Fitting a minibinder to a plant leucine-rich repeat domain

A row of strands offers a binder no deep pocket, and where greasy side chains lie among charged ones, covering the first risks stranding the second away from water. Such was the site on this target, a leucine-rich repeat-containing N-terminal plant-type domain-containing protein from Maleae. Every structure described here, and every gain, loss or tie, was computed rather than measured.

Target sequence: MMSTCPESAAFPSPTLLGNESDHLALLDFKKRITEDPLSVMSSWNHSIHFCSWVGITCHRATQRVLILDLEDKQLVGSIPPSIGNLTRLIEISLGINEFHGEIPQELGRLRNLESLNLSFNSLGGKIPTNMSHCTQLRFLDLYSNKIIGSIPRQLSSWLSLTVLQLGKNNLSGTIPGWIGNFSSLRSLRLARNNFQGSIPNELGHITTLKIFLVGENNLSED

Starting binder, 64 residues: MPLPIIQIKPNTFYLDMPDGRLKKVKVDPEALEKIREAGDEPVEVEIEGEKYILDPKLYFEEER

Computed backbone of the complex, before any changes:
Amino acid sequence: MMSTCPESAAFPSPTLLGNESDHLALLDFKKRITEDPLSVMSSWNHSIHFCSWVGITCHRATQRVLILDLEDKQLVGSIPPSIGNLTRLIEISLGINEFHGEIPQELGRLRNLESLNLSFNSLGGKIPTNMSHCTQLRFLDLYSNKIIGSIPRQLSSWLSLTVLQLGKNNLSGTIPGWIGNFSSLRSLRLARNNFQGSIPNELGHITTLKIFLVGENNLSED
Amino acid sequence: MPLPIIQIKPNTFYLDMPDGRLKKVKVDPEALEKIREAGDEPVEVEIEGEKYILDPKLYFEEER
Repeated sequence: MMSTCPESAAFPSPTLLGNESDHLALLDFKKRITEDPLSVMSSWNHSIHFCSWVGITCHRATQRVLILDLEDKQLVGSIPPSIGNLTRLIEISLGINEFHGEIPQELGRLRNLESLNLSFNSLGGKIPTNMSHCTQLRFLDLYSNKIIGSIPRQLSSWLSLTVLQLGKNNLSGTIPGWIGNFSSLRSLRLARNNFQGSIPNELGHITTLKIFLVGENNLSED
Repeated sequence: MPLPIIQIKPNTFYLDMPDGRLKKVKVDPEALEKIREAGDEPVEVEIEGEKYILDPKLYFEEER
């Protein structure tokens, strides 16, 4: 016996509106792919729900996108600002591709983001300061890109960070002492950049730190 | 050469690959026990169907 309640049918749920926003953001992401030699994006079509698309994992109950994983797919393209509309994202893995352009500031809208892997791409520009709003971030991997600038002080908000991999980029400036406040940090990898100055004493406060890589920089610590 | 393994959540691990990748893996309970039992010595374990030699000194779980 089916039963319906006027109250349950009165208005669209916030989840339903979010599903349409997620769908549109994924379509915009597909539009930014300019080369797809493995035909990965062919599964992103109208014949199946976007929660069944390759690389997409949704929450079962809400059908909101939680994971975007297109690692190692030989994709060429850019990361659109509309990625910030996938507001329930916990994990983004786009490593080992040919993504170019900048990391969008709109990643800062992803308040639930825990893991961001953009390693082995051709991304440029600076680390977005708006990512300070990703206060749940535990894992950041930007290894082997063309990122420039300094480590923004706004990122001191990442108090749950466990892994920070920024190696093999064009980062400059000093290694900030406030990284010493990352009391969950286990791996700090800054090798192969243009960092200068001395290693801050505050890093010795991180009792959890097991891996510290700073080689191939311009550091002056004796 | 033994690979470091990094735990960021109870069931979330990353292997530090020779080419610089941090590869996300699932470590089943049998493999985790082998890592714990190895102490400071390198240990061979199977993770997701592949065999690895791990350096357990870099594995950091909250041991109590």

The binder presented three strands to the site, with I6 against target I211, I8 against target T162, and Y14 and L22 on target F139. Salt bridges flanked these contacts. Each mutant of the binder was made from the best design so far and compared with it.

D16L replaced an aspartate in the binder's second strand that formed a salt bridge with target R189. The mutant ranked far worse, and no reliable binding arrangement was predicted. Leucine is similar in size but uncharged, so the arginine probably needed its acidic partner.

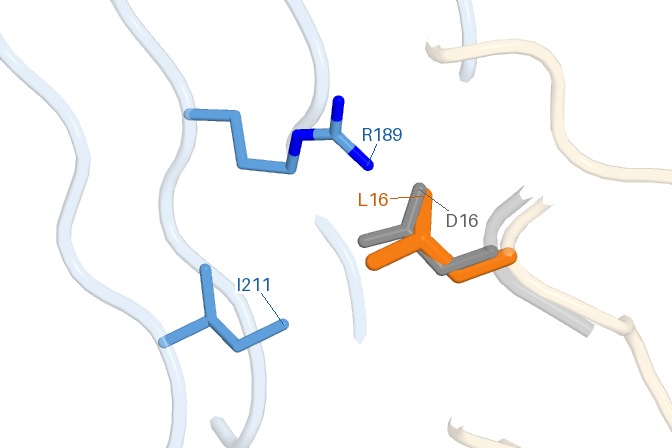
D16L near target R189 and I211, with the old side chain gray, the new one orange and target residues blue. Dashes in these pictures mark polar contacts in a single prediction; a bond that most other predictions lack is treated as absent in the text.

L58F+Y59F changed a binder loop in which L58 grazed target K210 and Y59 made no lasting contact. This pair came out ahead in the prediction and was carried forward. F58 lay against target K210 and I211, while F59 still lacked a steady partner. A broader ring may have covered the lysine's hydrocarbon stem better, though the two mutations were not separated.

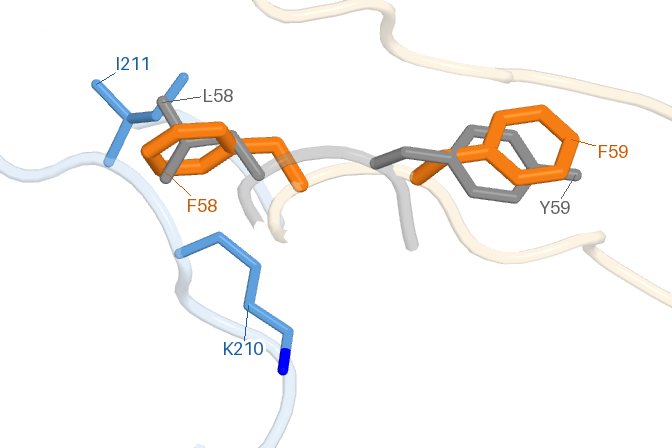
L58F+Y59F beside target K210 and I211.

In Q7E+L22W, binder Q7 had made a backbone hydrogen bond to target R186, and L22 had rested on target F139. The predicted effect was strongly negative, and the model could not place the binder with confidence. Tryptophan may have been too bulky, but the new charge could also have contributed.

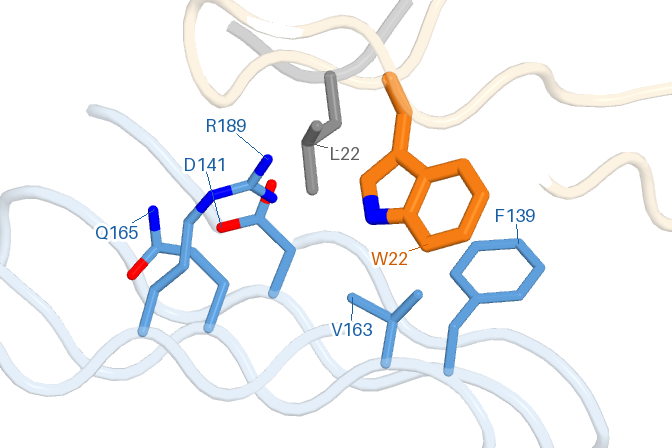
L22W among target F139, D141, V163, Q165 and R189.

I6T+E62S altered an isoleucine that brushed target V163, S187, R189 and I211, and a loop glutamate paired with target R138 and R186. It ranked far worse, with no dependable docking. Both a nonpolar surface and a complementary charge had been removed, and either loss might explain the result.

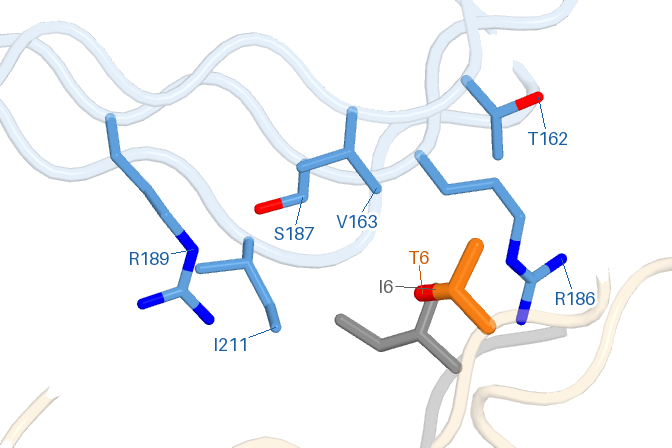
I6T with target T162, V163, R186, S187, R189 and I211.

E61R+E62I replaced binder E61, in light contact with target R186, and E62, which bridged target R138 and R186. The mutant came out far behind in the prediction, its position uncertain. Trading two acids for a base and a hydrocarbon probably suited these arginines poorly.

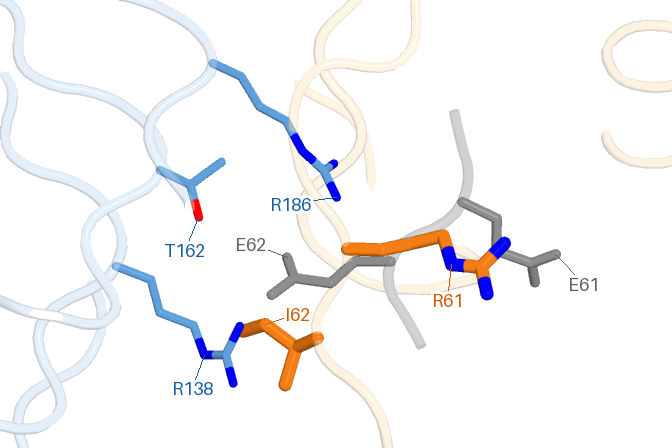
E61R+E62I laid onto the earlier design's pose, near target R138, T162 and R186.

I5Y+K9D changed the first strand, where I5 had no regular partner and K9 paired with target E114 while lying against target R138. It ranked better and became the best design so far. The binder shifted, Y5 made a backbone hydrogen bond to target K210, and D9 formed a salt bridge with target R138. Binder I6 gained packing on target R186 and I211, and I8 on target R138, although I8 left target F139, Y14 lost its hydrogen bond to target S115, and K24 packed less on target E91. An acid plausibly suited the neighbouring arginine better than a lysine did, but the credit belonged to the pair.

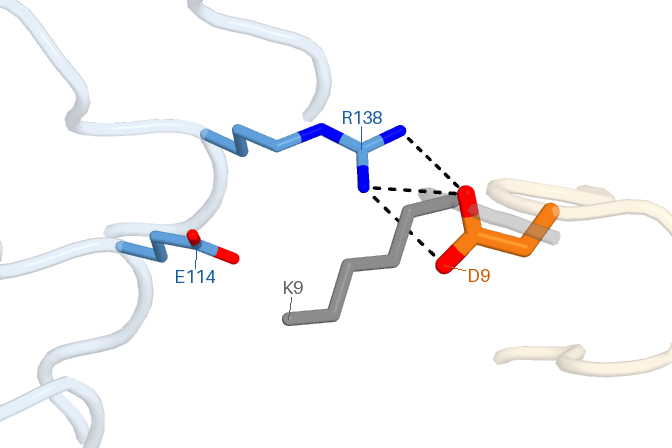
K9D with target E114 and R138.

I6F+I8Q replaced two isoleucines: I6 touched target V163, R186, S187 and I211, while I8 lay on target R138 and T162 and bonded to the former through its backbone. The predicted effect was large and negative. F6 lost target I211, whereas Q8 kept the old contacts and added a hydrogen bond to target T162. The ring may have fitted poorly, or the new bond may not have repaid the cost of taking an amide out of water.

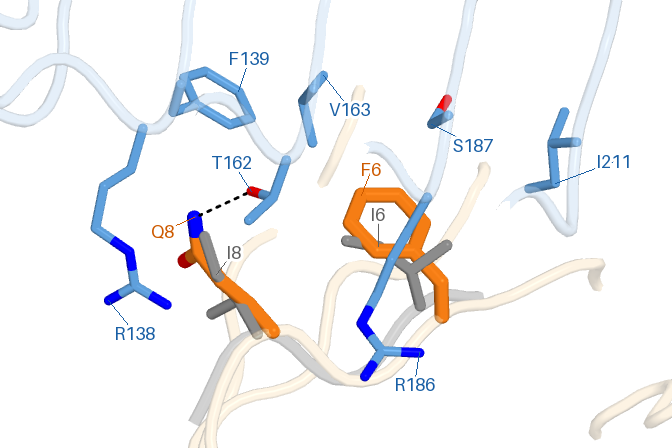
I6F+I8Q among target R138, F139, T162, V163, R186, S187 and I211.

For L22Y+P56E, the outgoing leucine sat on target F139, Q165 and R189, and the proline only skimmed target K210. This mutant ranked far worse and found no convincing placement. Tyrosine may have crowded the site, or losing proline may have loosened the binder's loop.

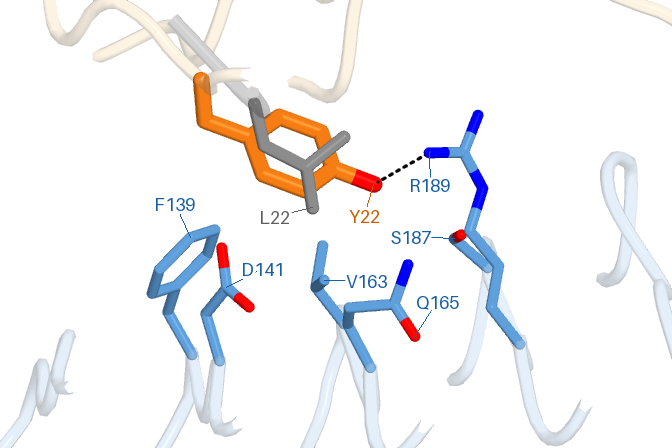
L22Y near target F139, D141, V163, Q165, S187 and R189.

Y5W+Y14V exchanged binder Y5, with its backbone bond to target K210, and Y14, which lay on target F139. The prediction put it far behind. V14 still reached target F139, but the binder moved and W5 made no stable contact. Binder F58 left target L209 and K210, and I8 came off target R138, while K24 gained a hydrogen bond to target S115. Since any of these residues can offer a backbone bond, the side chains probably acted by changing how the strands were seated.

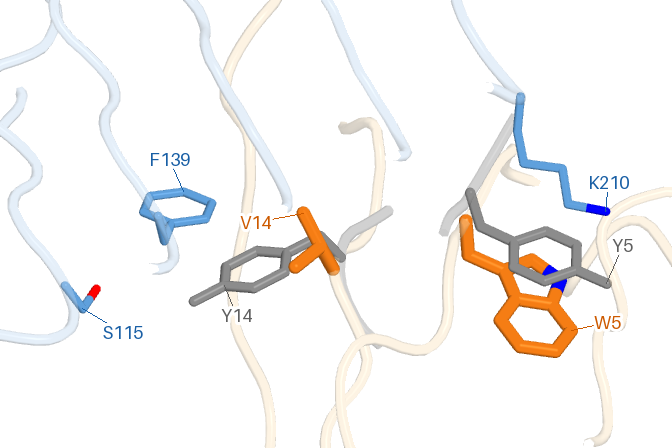
Y5W+Y14V with target S115, F139 and K210.

R21S+K24E changed the third strand, where R21 packed against target I96 and K24 formed a salt bridge with target E91. It ranked worse. S21 merely grazed target F120, and E24 put a negative charge beside target E91. Binder I8 also lost packing on target R138, and L22 on target Q165. Repulsion and a shorter reach were both likely costs.

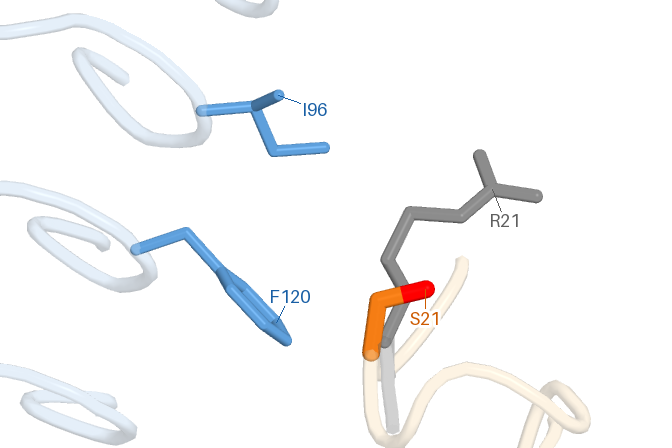
R21S near target I96 and F120.

L22N+K24R replaced the leucine on target F139, Q165 and R189, and the lysine paired with target E91. The predicted effect was strongly negative, leaving no trustworthy model of the complex. Arginine preserved the charge, so suspicion fell more on the polar asparagine, without proof.

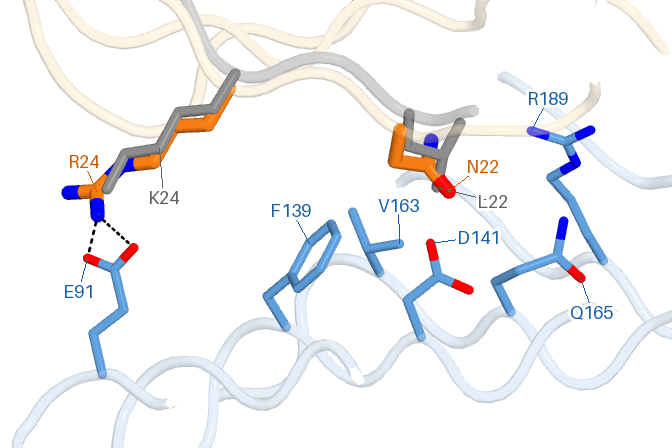
L22N+K24R with target E91, F139, D141, V163, Q165 and R189.

I6R alone changed the isoleucine nestled among target V163, R186, S187 and I211. The mutant ranked far worse, and its docking was uncertain. A long cation probably suited neither the nonpolar neighbours nor target R186. With the threonine and phenylalanine mutants, this suggested a preference for a medium-sized aliphatic residue.

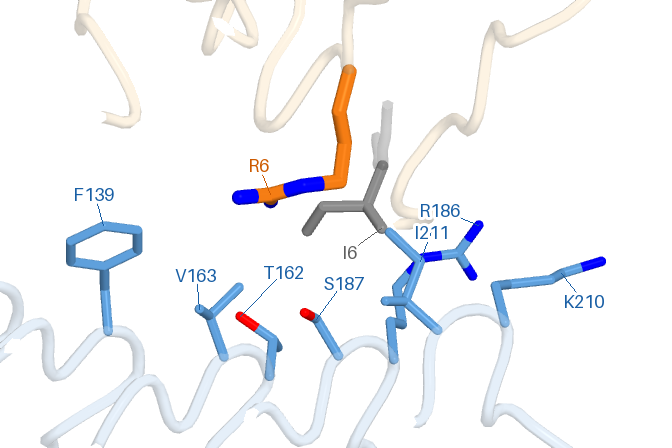
I6R among target F139, T162, V163, R186, S187, K210 and I211.

Y5A+F58D removed two binder rings: Y5 was bonded through its backbone to target K210, and F58 covered target L209 and K210. It came out far behind in the prediction. Neither replacement held a contact, and the binder shifted, parting I6 from target I211 and breaking the backbone bonds that F59 had by then formed with target K210 and F212. New salt bridges from binder E61 to target R186 and K210, and a restored bond from Y14 to target S115, did not compensate. One or both rings probably helped hold this edge in register.

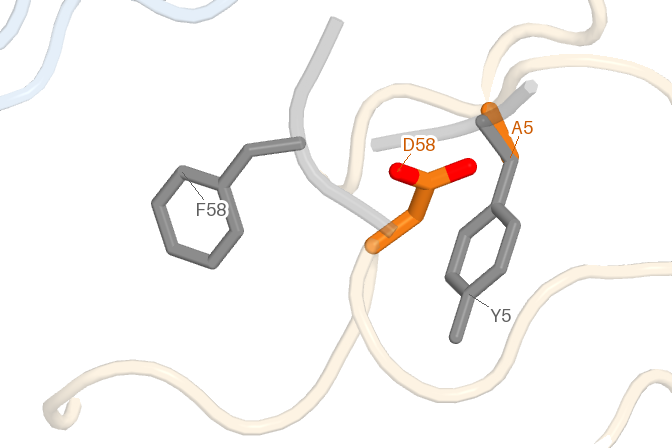
Y5A+F58D with the old binder laid onto the new pose, and no target residue close enough to be drawn.

R21F altered only the binder arginine resting on target I96. The mutant ranked worse. F21 kept that contact and added target E71, but binder I8 and D9 lost their packing and salt bridge with target R138, and L22 left target Q165. A ring beside a carboxylate may have been unfavorable, though the local contacts did not explain the distant losses.

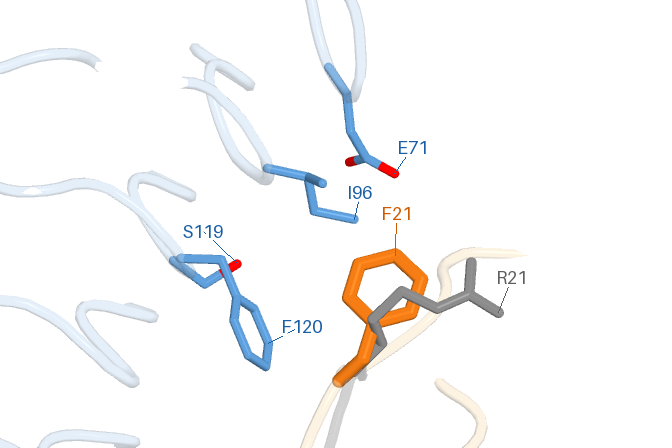
R21F with target E71, I96, S119 and F120.

Y14T+L22F changed both binder residues lying on target F139, of which L22 also touched target Q165 and R189. The predicted effect was strongly negative. T14 stayed on target F139, and F22 extended the leucine's contacts to target D141 and V163, while binder I8 lost packing on target R138. The wider footprint may have meant crowding or a buried acid. Equally, threonine, like valine earlier, may have been too small at position 14.

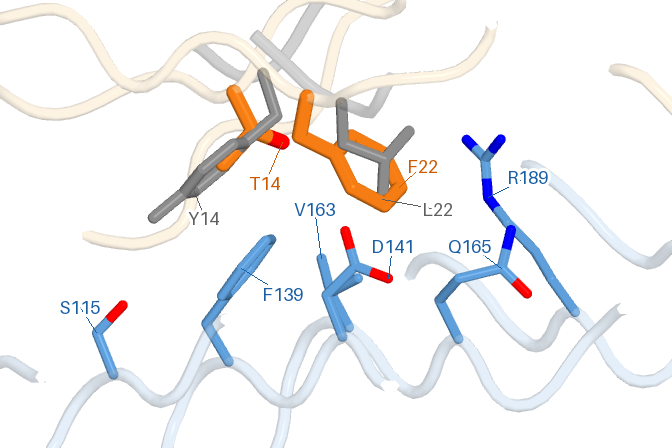
Y14T+L22F near target S115, F139, D141, V163, Q165 and R189.

I8H+D55Y replaced the isoleucine on target R138 and T162, and an aspartate at the fringe of target K210. It ranked far worse. H8 retained the old contacts and added a hydrogen bond to target T162, Y55 had no steady partner, and binder R64 gained a salt bridge with target E221. As with glutamine, a polar group at position 8 may have cost more than its bond returned, although the lost aspartate could also have mattered.

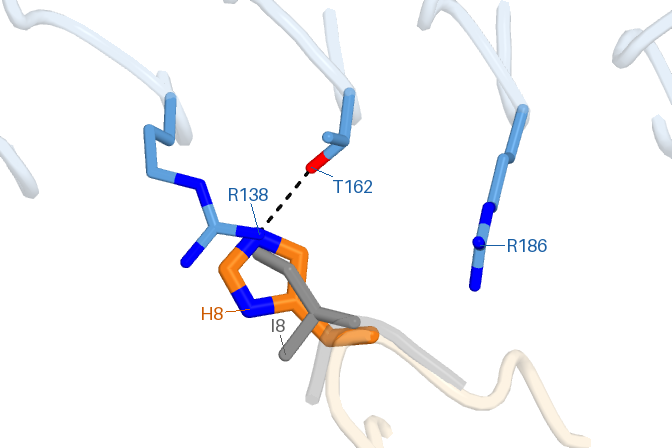
I8H beside target R138, T162 and R186.

I8F changed only that isoleucine, which packed on target R138 and T162 and made a backbone bond to the arginine. The mutant came out ahead in the prediction and was kept. F8 preserved those contacts and also reached target F139 and V163. A larger nonpolar ring probably filled space that isoleucine had left open, without burying a polar group.

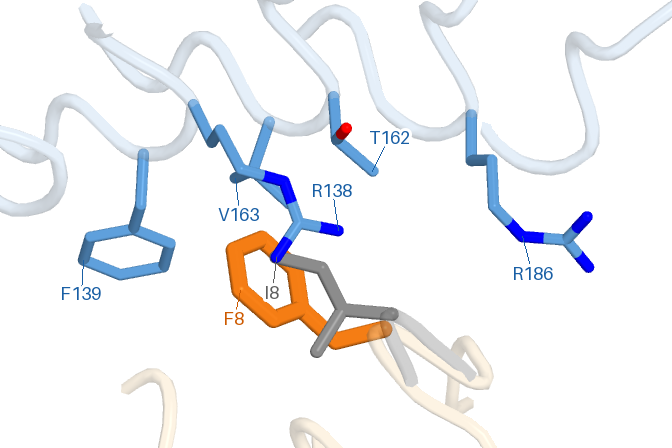
I8F among target R138, F139, T162, V163 and R186.

The best design overall carried I5Y+I8F+K9D+L58F+Y59F. It ranked far better than the start, and its interface was predicted with confidence.

Final binder: MPLPYIQFDPNTFYLDMPDGRLKKVKVDPEALEKIREAGDEPVEVEIEGEKYILDPKFFFEEER

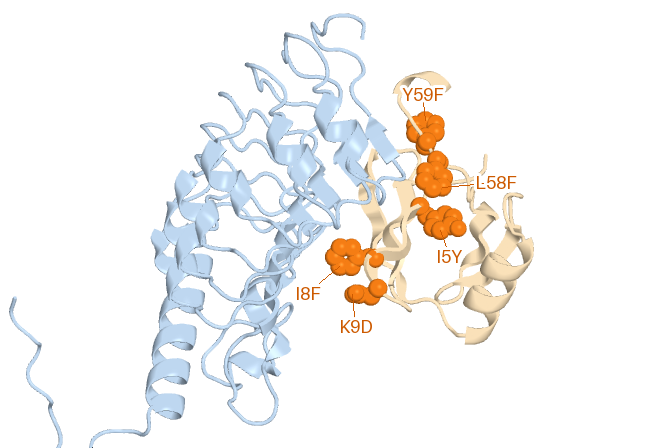
The final complex, with the target pale blue, the binder pale orange and side chains that differ from the start as orange spheres.

The predictions favored a nonpolar centre on this target, with binder I6 on target V163 and I211, F8 reaching target F139 and V163, and Y14 and L22 on target F139. Backbone bonds ran from binder Y5, Q7 and F8 to target K210, R186 and R138, and from binder F59 and E61 to the target's K210 to F212 stretch. Binder rings F58, F59 and F60 covered target L209 to L213. Around this centre, the predictions favored matched charges: binder D9 at target R138, D16 at target R189 and K24 at target E91, with R21 retained over target I96.

The clearest things to avoid, from single mutations, were arginine at binder position 6, leucine in place of the acid at 16, and phenylalanine at 21. Paired mutations argued more tentatively against polar residues at 8, small ones at 14, larger or polar ones at 22, an acid at 24, and giving up Y5, F58 or E62. Added contacts did not guarantee a better predicted rank, and the favored designs generally matched each side chain's size and polarity to its neighbours while keeping the backbone bonds in place.